# Antibody substitutions against a NusG-like domain

Target, a NusG-like N-terminal domain-containing protein from Alphaproteobacteria: MVVSSDTSKWYVVHCHSGFEKKVADAIMDEAKKVELEDFINEVSVPTQAVVEVRRGVRVNSEKKFFPGYVLVKMVMNDDTWHLVRDIPKVSNF

Starting antibody Fv: VH: QVQLVQSGAEVKKPGSSVKVSCKASGYTFTDDNINWVRQAPGQGLEWMGWIDPDDGTAYYNPKFKGRVTITADKSTSTAYMELSSLRSEDTAVYYCARNDFYGGGVYWGQGTTVTVSS VL: DIVMTQSPDSLAVSLGERATINCRSSQSLGTDFAPLSLEWYQQKPGQPPKLLIYKLSNRASGVPDRFSGSGSGTDFTLTISSLQAEDVAVYYCFHLGVDTYTFGGGTKVEIK

In silico complex, binder last:
Amino acid sequence: MVVSSDTSKWYVVHCHSGFEKKVADAIMDEAKKVELEDFINEVSVPTQAVVEVRRGVRVNSEKKFFPGYVLVKMVMNDDTWHLVRDIPKVSNF
Amino acid sequence: QVQLVQSGAEVKKPGSSVKVSCKASGYTFTDDNINWVRQAPGQGLEWMGWIDPDDGTAYYNPKFKGRVTITADKSTSTAYMELSSLRSEDTAVYYCARNDFYGGGVYWGQGTTVTVSS
Amino acid sequence: DIVMTQSPDSLAVSLGERATINCRSSQSLGTDFAPLSLEWYQQKPGQPPKLLIYKLSNRASGVPDRFSGSGSGTDFTLTISSLQAEDVAVYYCFHLGVDTYTFGGGTKVEIK
Repeated sequence: MVVSSDTSKWYVVHCHSGFEKKVADAIMDEAKKVELEDFINEVSVPTQAVVEVRRGVRVNSEKKFFPGYVLVKMVMNDDTWHLVRDIPKVSNF
Repeated sequence: QVQLVQSGAEVKKPGSSVKVSCKASGYTFTDDNINWVRQAPGQGLEWMGWIDPDDGTAYYNPKFKGRVTITADKSTSTAYMELSSLRSEDTAVYYCARNDFYGGGVYWGQGTTVTVSS
Repeated sequence: DIVMTQSPDSLAVSLGERATINCRSSQSLGTDFAPLSLEWYQQKPGQPPKLLIYKLSNRASGVPDRFSGSGSGTDFTLTISSLQAEDVAVYYCFHLGVDTYTFGGGTKVEIK
């Protein structure tokens, strides 16, 4: 039956500021290690272009990330939930 | 052994800038963020920002709004904090601190006294 | 931003007695199942701070058993079960937020 084929959803994982990349990498590494990678599809650290102005002169834009945000596309179940929860520096999800 | 060694004390005039260094050893410099924290005389601790030395990404306490620049030099395993437009209330001891991913591995530099006086 | 409010500002305790330091956050810091982002630091005069407790209740390496952390929601406690002379210091709670990090105002512990 195809009706339940889209069981993956995007979740926001909150972490301590500055650990977003390490948390993202750890989620994928742990998923591979415990063979949950079919259920954890994608992990992303969001960024946004920001224009900075200094002394009245426009400085070229640079990417800014959203501190403390890691986005995870995954199937929510007890195994995937505990995997993410047990990653160091994860504070909420 | 993890060690963070900071540059020496500085005396500055209002309106100038100061750049404090923090040389790391005893671990892989790019593995962990460096935080900067200051403490005015007789006052509590105040977090200024962090830097990821691997890619140079830094994030700042909005209180300092454009006056703080934090950088890192991978070739010398050294982090820097530059504070511009100095005021007398910027007189403080400035610390760098390493905060590891797995927790419990926080190490501090010895502190750098910056005195801002006319 | 989350504000961390410590109480009392100072505390005098007899040697061997219990010292209790409170820290209150302006918003809830997490649930029972999330790692807490609360730490406790000890600072002696002329020294940098030293980590005592991380993740609410985990003692850092080399920290004596007399130090313990607890709490939930907005209310957190550092307890020194039997105060020793070397425990005279200022103690700070510290929140590792998702965007910014915040210290409490500090609690000075003295021998009565």

The site centers on the target's His14 to Phe19 segment and the following helix, which carries Glu20, Lys21 and Lys22. Flanking it are target Phe65 to Gly68 and Arg85 to Asn92. Antibody residues are numbered sequentially along each chain. Nothing here is measured in a laboratory: both the structures and the outcomes are computed. Each trial is compared with the reference, the best design up to that point.

Trial 1. Aspartate goes in place of heavy-chain Tyr102, which rests on target Pro88, and threonine in place of light-chain Leu96, which lies against target His16. The modelled interface deteriorates sharply, leaving no reliable pose. Both new side chains are smaller and more polar, so lost nonpolar packing is a plausible cause, though their effects cannot be separated.

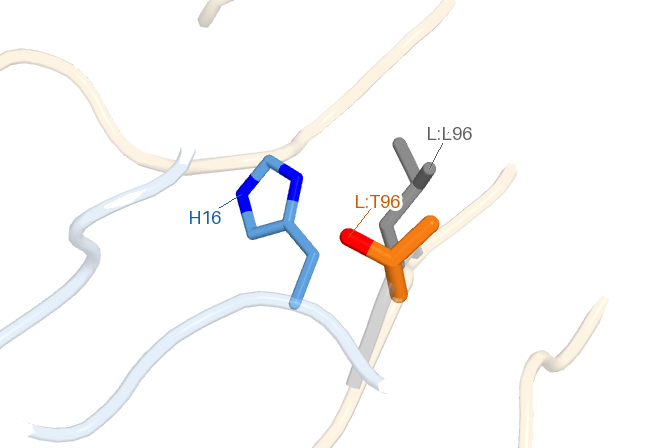
Threonine in place of light-chain Leu96, overlaid on the earlier pose near target His16, with the old side chain gray, the new one orange and the target blue. Here and below, any dashes link polar atoms that lie close in one sampled model; some don't hold up in repeat predictions, and the text doesn't count them.

Trial 2. Tyrosine takes the place of light-chain Phe33, which leans on target Trp81 and Arg85. Predicted binding is unchanged, and the reference stays. The tyrosine keeps only the Arg85 contact, suggesting that touching Trp81 matters little.

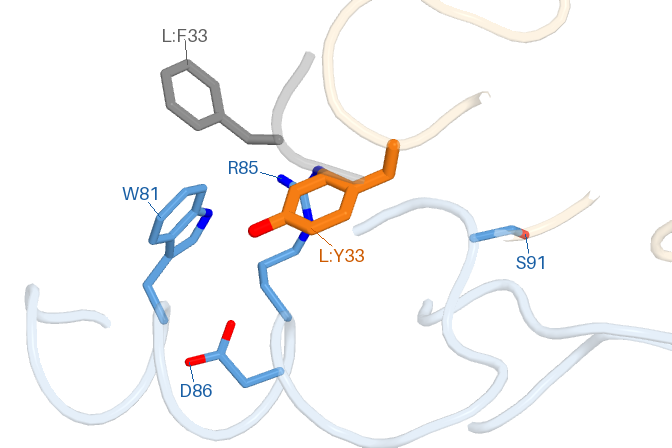
Tyrosine in place of light-chain Phe33, with target Trp81, Arg85, Asp86 and Ser91.

Trial 3. Serine stands in place of heavy-chain Gly105, which has no consistent target contact, and arginine in place of light-chain Tyr101, which packs against target Ser17 and hydrogen-bonds to its backbone. Predicted binding is greatly reduced, and the model cannot place the antibody with confidence. A flexible, charged arginine may be a poor stand-in for the ring and hydroxyl, but losing the glycine could also distort the heavy-chain loop.

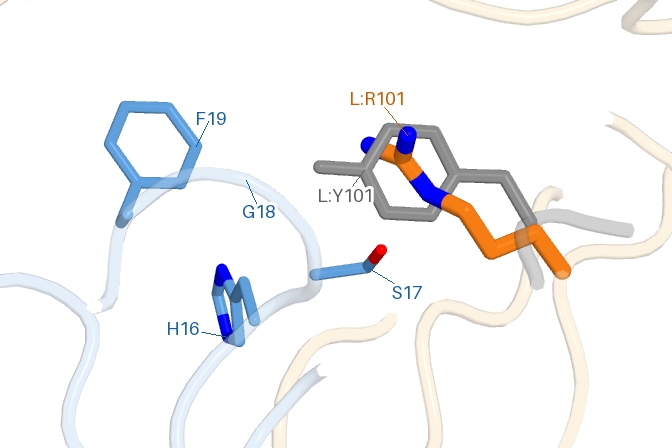
Arginine in place of light-chain Tyr101, overlaid on the earlier pose beside target His16 to Phe19.

Trial 4. Glutamate goes in place of heavy-chain Asp100, which makes a backbone hydrogen bond with target Lys89. The modelled interface improves, and this becomes the reference. Glutamate keeps the same bond and the same charge with one more methylene, so the contacts do not explain the gain.

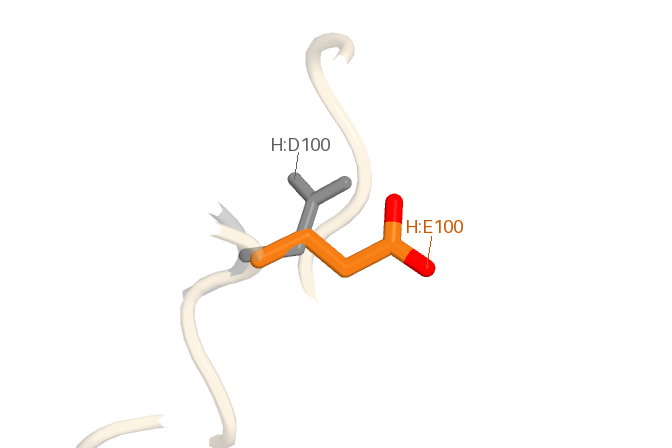
Glutamate in place of heavy-chain Asp100, with no target residue near enough to draw.

Trial 5. The light chain receives asparagine in place of Phe33 and leucine in place of Val98. In this reference Phe33 spreads over target Trp81, Arg85 and Val90 to Phe93, while Val98 touches target His14 and bonds backbone to backbone with Gly68. Predicted binding is unchanged, and neither substitution is kept. Asn33 trades the broad packing for a hydrogen bond to target Asn92. Leu98 retains valine's contacts and also packs against Gly68. Either both are tolerated or their effects cancel.

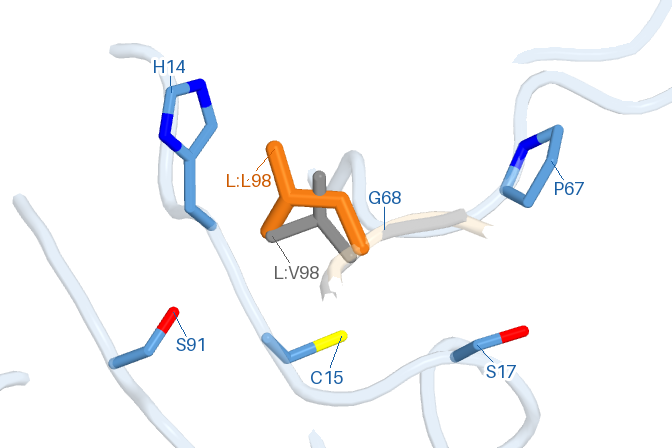
Leucine in place of light-chain Val98, among target His14, Ser17, Pro67 and Gly68.

Trial 6. The heavy chain takes tyrosine in place of Asn33 and leucine in place of Phe101. Asn33 hydrogen-bonds to the backbone of target Gly18, and Phe101 nestles among target Phe19, Lys22, Val23, Ala26, Pro88 and Lys89. The modelled interface deteriorates severely, with no dependable pose. Leucine may underfill that largely nonpolar hollow, and tyrosine may be too bulky so near the target backbone; either could account for the loss.

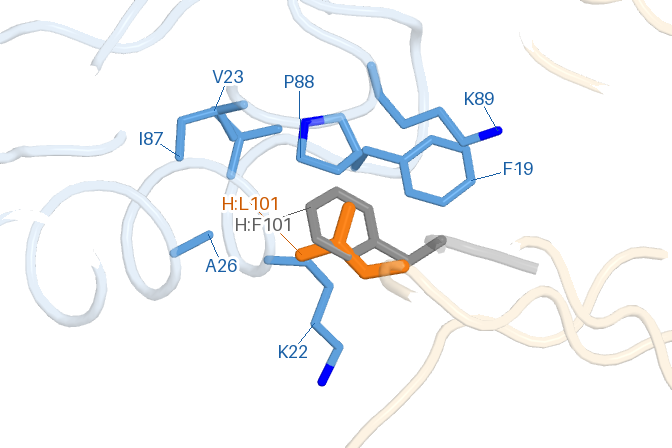
Leucine in place of heavy-chain Phe101, surrounded by target Phe19, Lys22, Val23, Ala26, Pro88 and Lys89.

Trial 7. Serine goes in place of heavy-chain Trp50, which covers target Ser17, Gly18 and Phe65 and hydrogen-bonds to Ser17. Glutamate goes in place of light-chain Asp99, which has a backbone hydrogen bond with Ser17 and touches target Pro67. Predicted binding is improved, and both enter the reference. Ser50 only grazes Ser17, while Glu99 keeps the bond but leaves Pro67.

The neighbors shift too. Heavy-chain Asn33 gains packing against target Phe19 and a hydrogen bond to Lys22, and heavy-chain Thr30 takes over from Asp31 in a backbone bond with that lysine. Heavy-chain Asp55 loses its salt bridge to target Lys21, and heavy-chain Tyr59 leaves Pro67. Removing the large indole may let the heavy chain settle differently against the helix, but neither substitution is tested alone.

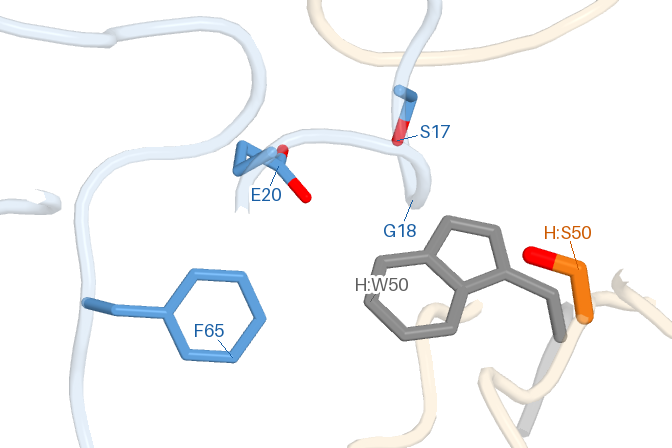
Serine in place of heavy-chain Trp50, near target Ser17, Gly18, Glu20 and Phe65.

Trial 8. Arginine takes the place of heavy-chain Asn99, which lies against target Phe19 and hydrogen-bonds to Lys89. The modelled interface holds level, so the reference stands. Arginine keeps the Phe19 contact but not the bond. Heavy-chain Phe101 and Gly103 pick up backbone bonds with Lys89, perhaps compensating, while light-chain Val98 loses touch with target His14.

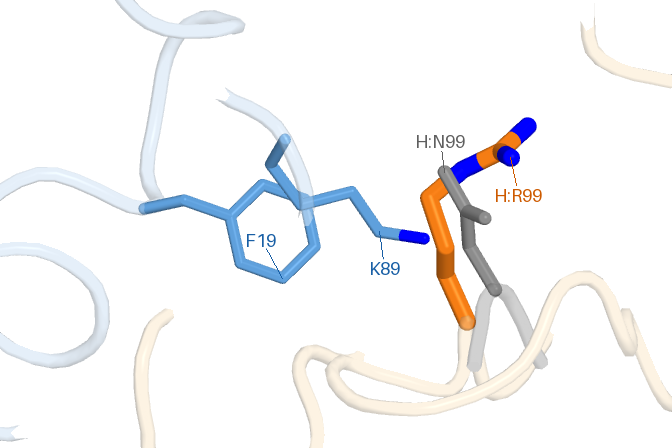
Arginine in place of heavy-chain Asn99, with target Phe19 and Lys89.

Trial 9. The light chain gets lysine in place of Phe33, here resting on target Trp81 and Arg85, and isoleucine in place of Thr100, which just brushes target Ser17. Predicted binding is unchanged, and the pair is set aside. Lys33 scarcely reaches target Ser91, and Ile100 stays marginal. Light-chain Asp32 forms a salt bridge with Arg85, which may offset the lost ring packing.

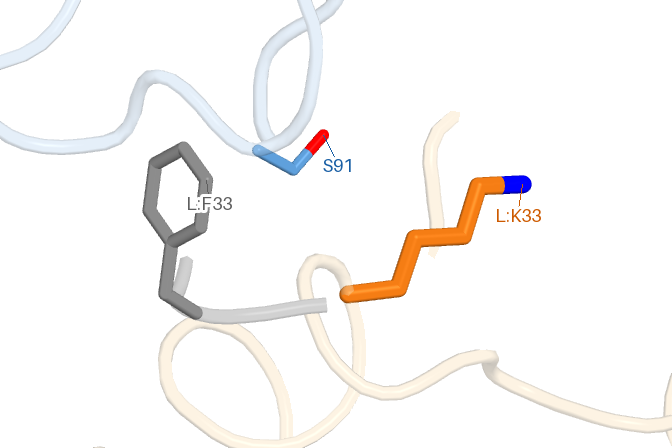
Lysine in place of light-chain Phe33, beside target Ser91.

Trial 10. Isoleucine in place of light-chain Thr100, at the fringe of target Ser17, now comes alone. The modelled interface is no better or worse, and threonine stays. Isoleucine makes the same faint contact, and heavy-chain Tyr59 slips off target Phe65. This side chain seems too peripheral for its polarity to matter.

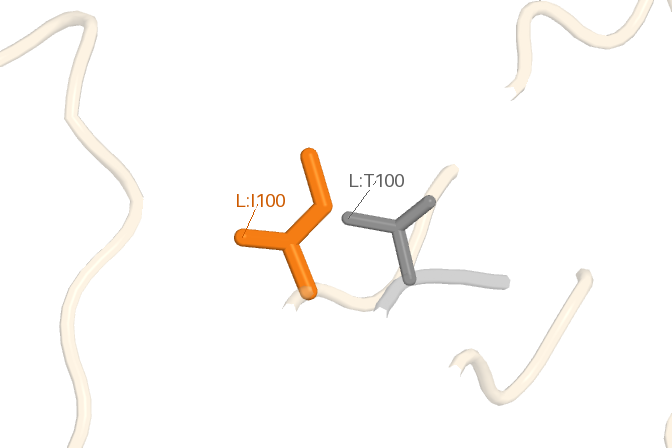
Isoleucine in place of light-chain Thr100, with no target residue in drawing range.

Trial 11. Serine goes in place of heavy-chain Gly104 and glycine in place of light-chain Thr31, two positions without lasting target contact. Predicted binding is unchanged, as is the reference. Neither new residue engages the target, which probably explains the tolerance. Target Lys89 exchanges its bond with heavy-chain Asn99 for a backbone bond with heavy-chain Gly103, and heavy-chain Tyr59 again leaves target Phe65.

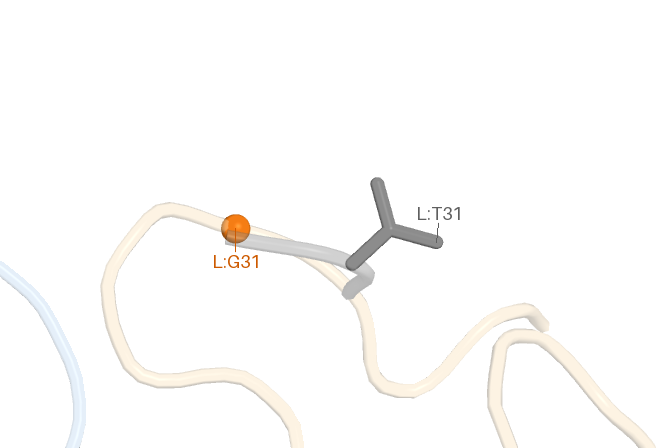
Glycine in place of light-chain Thr31, with no target residue close enough to show.

Trial 12. Arginine returns in place of heavy-chain Asn99, the partner of target Phe19 and Lys89, together with leucine in place of light-chain Phe33, which contacts target Trp81 and Arg85. The modelled interface improves, and both are carried forward. Arg99 lies against Phe19, and Leu33 against Arg85 and Ser91 of the target. Heavy-chain Gly103 bonds with Lys89, light-chain Asp32 forms its salt bridge with Arg85, and light-chain Ala34 pairs its backbone with that of Ser91.

Arginine alone made no difference, so the gain probably needs leucine, either by itself or in combination. The Gly103 and Asp32 contacts have both appeared before without benefit, whereas the Ala34 bond is new. A compact nonpolar side chain may let this loop reach the target backbone while still packing against Arg85.

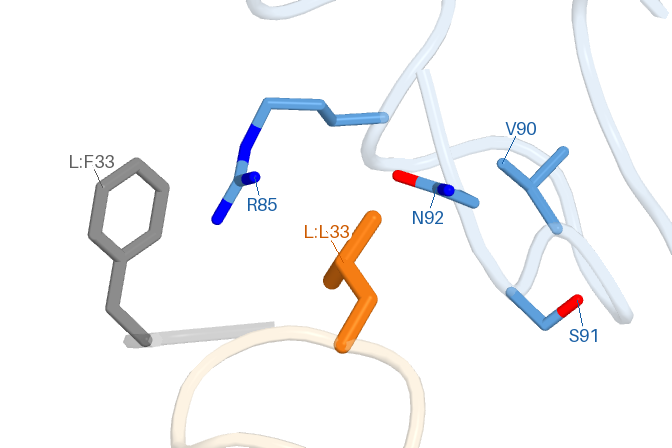
Leucine in place of light-chain Phe33, with target Arg85, Val90, Ser91 and Asn92.

Trial 13. Serine stands in place of heavy-chain Asn33, which touches target Phe19 and hydrogen-bonds to Lys22 and the Gly18 backbone. Isoleucine stands in place of light-chain Val98, which contacts target His14 and Gly68 and now pairs its backbone with Ser17. Predicted binding is markedly reduced. Ser33 keeps only the Phe19 contact, Ile98 keeps its packing but loses the backbone bond, and light-chain Tyr101 stops packing against Ser17. Serine is probably too short to reach both of asparagine's partners, although isoleucine may share the blame.

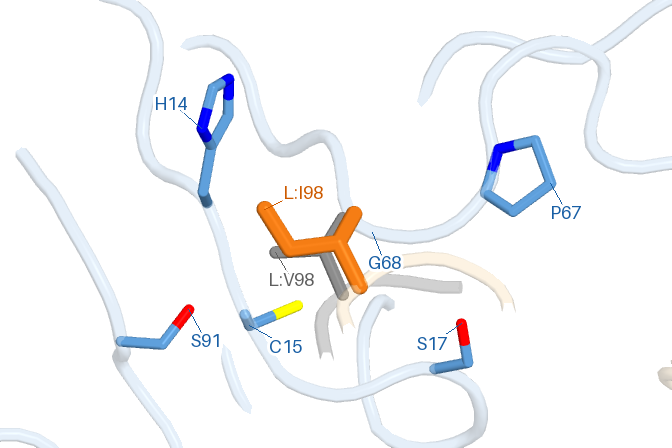
Isoleucine in place of light-chain Val98, among target His14, Ser17, Pro67 and Gly68.

Trial 14. Asparagine goes in place of heavy-chain Gly103 and leucine in place of light-chain Glu99, which make backbone hydrogen bonds with target Lys89 and Ser17 respectively. The modelled interface deteriorates steeply. Both bonds survive, but contacts elsewhere go: heavy-chain Asn33 loses its bond to target Lys22, light-chain Ser37 its bond to target His16, and light-chain Val98 its packing against target His14. Losing glycine's flexibility or the acidic side chain may shift the whole fit; the pair cannot tell us which.

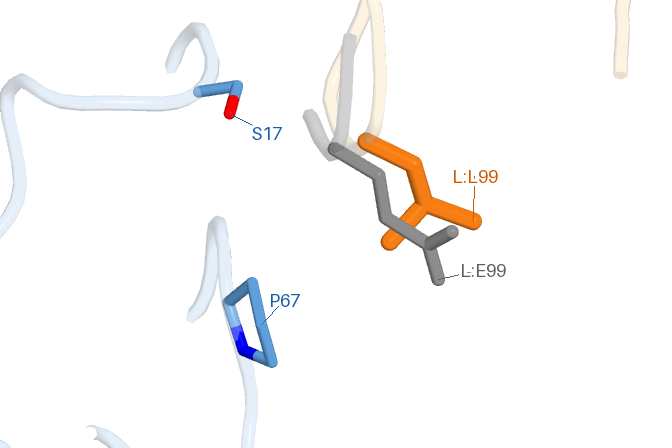
Leucine in place of light-chain Glu99, near target Ser17 and Pro67.

Trial 15. Phenylalanine takes the place of heavy-chain Tyr59, which in this reference packs against target Gly18 and Glu20 and hydrogen-bonds to Glu20. Predicted binding is greatly reduced. The ring now lies on target Ser17 and Gly18, and the same three contacts with Lys22, His16 and His14 disappear. Heavy-chain Thr57 gains a contact with target Lys64, and light-chain Val98 a backbone hydrogen bond with Ser17, evidently without making up the loss. Only a hydroxyl has been removed, so its bond to Glu20 probably helps hold the wider interface in register.

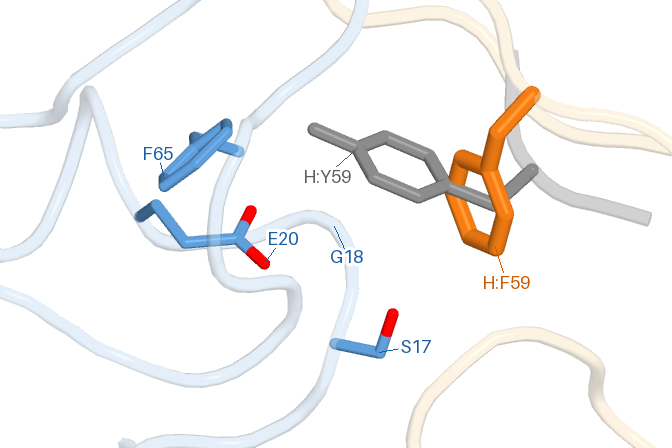
Phenylalanine in place of heavy-chain Tyr59, with target Ser17, Gly18, Glu20 and Phe65.

The best design overall is the one from trial 12: VH: QVQLVQSGAEVKKPGSSVKVSCKASGYTFTDDNINWVRQAPGQGLEWMGSIDPDDGTAYYNPKFKGRVTITADKSTSTAYMELSSLRSEDTAVYYCARREFYGGGVYWGQGTTVTVSS VL: DIVMTQSPDSLAVSLGERATINCRSSQSLGTDLAPLSLEWYQQKPGQPPKLLIYKLSNRASGVPDRFSGSGSGTDFTLTISSLQAEDVAVYYCFHLGVETYTFGGGTKVEIK

It carries heavy-chain Ser50, Arg99 and Glu100 and light-chain Leu33 and Glu99. Its interface is modelled with confidence, and its predicted binding is greatly improved over the start.

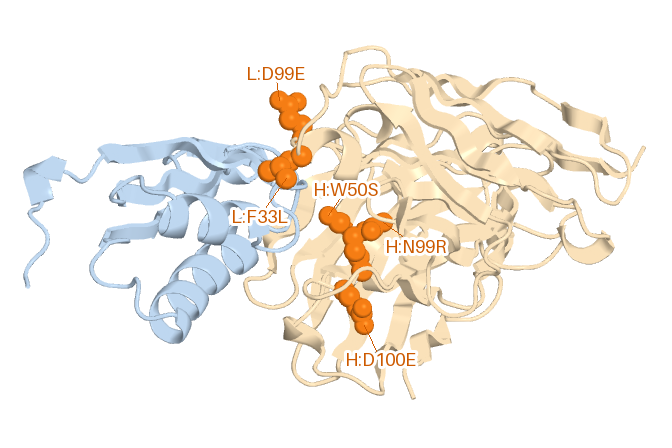
The final complex, with the target pale blue, the antibody pale orange and the substituted side chains as orange spheres.

The predictions favor a binder that grips target His16 to Lys22 with well-placed hydrogen bonds. The clearest case is the hydroxyl of heavy-chain Tyr59, directed at target Glu20. Heavy-chain Asn33 appears suitably sized to span target Gly18 and Lys22, while light-chain Leu96 to Tyr101 supply packing and backbone bonds around target His16 and Ser17. Heavy-chain Phe101 and Tyr102 provide aromatic cover near target Phe19 and Pro88, and heavy-chain Asp52 and Asp54 pair with the helix lysines, although neither aspartate is varied.

The models also prefer glutamate to aspartate at heavy-chain 100. In combination, they favor a small heavy-chain residue 50 with glutamate at light-chain 99, and leucine at the otherwise tolerant light-chain 33 with arginine at heavy-chain 99. They argue against removing the heavy-chain Tyr59 hydroxyl. On the weaker evidence of paired substitutions, they also discourage resizing heavy-chain Asn33, replacing the central aromatics, light-chain Leu96 or heavy-chain Gly103 and Gly105, and making light-chain 99 nonpolar.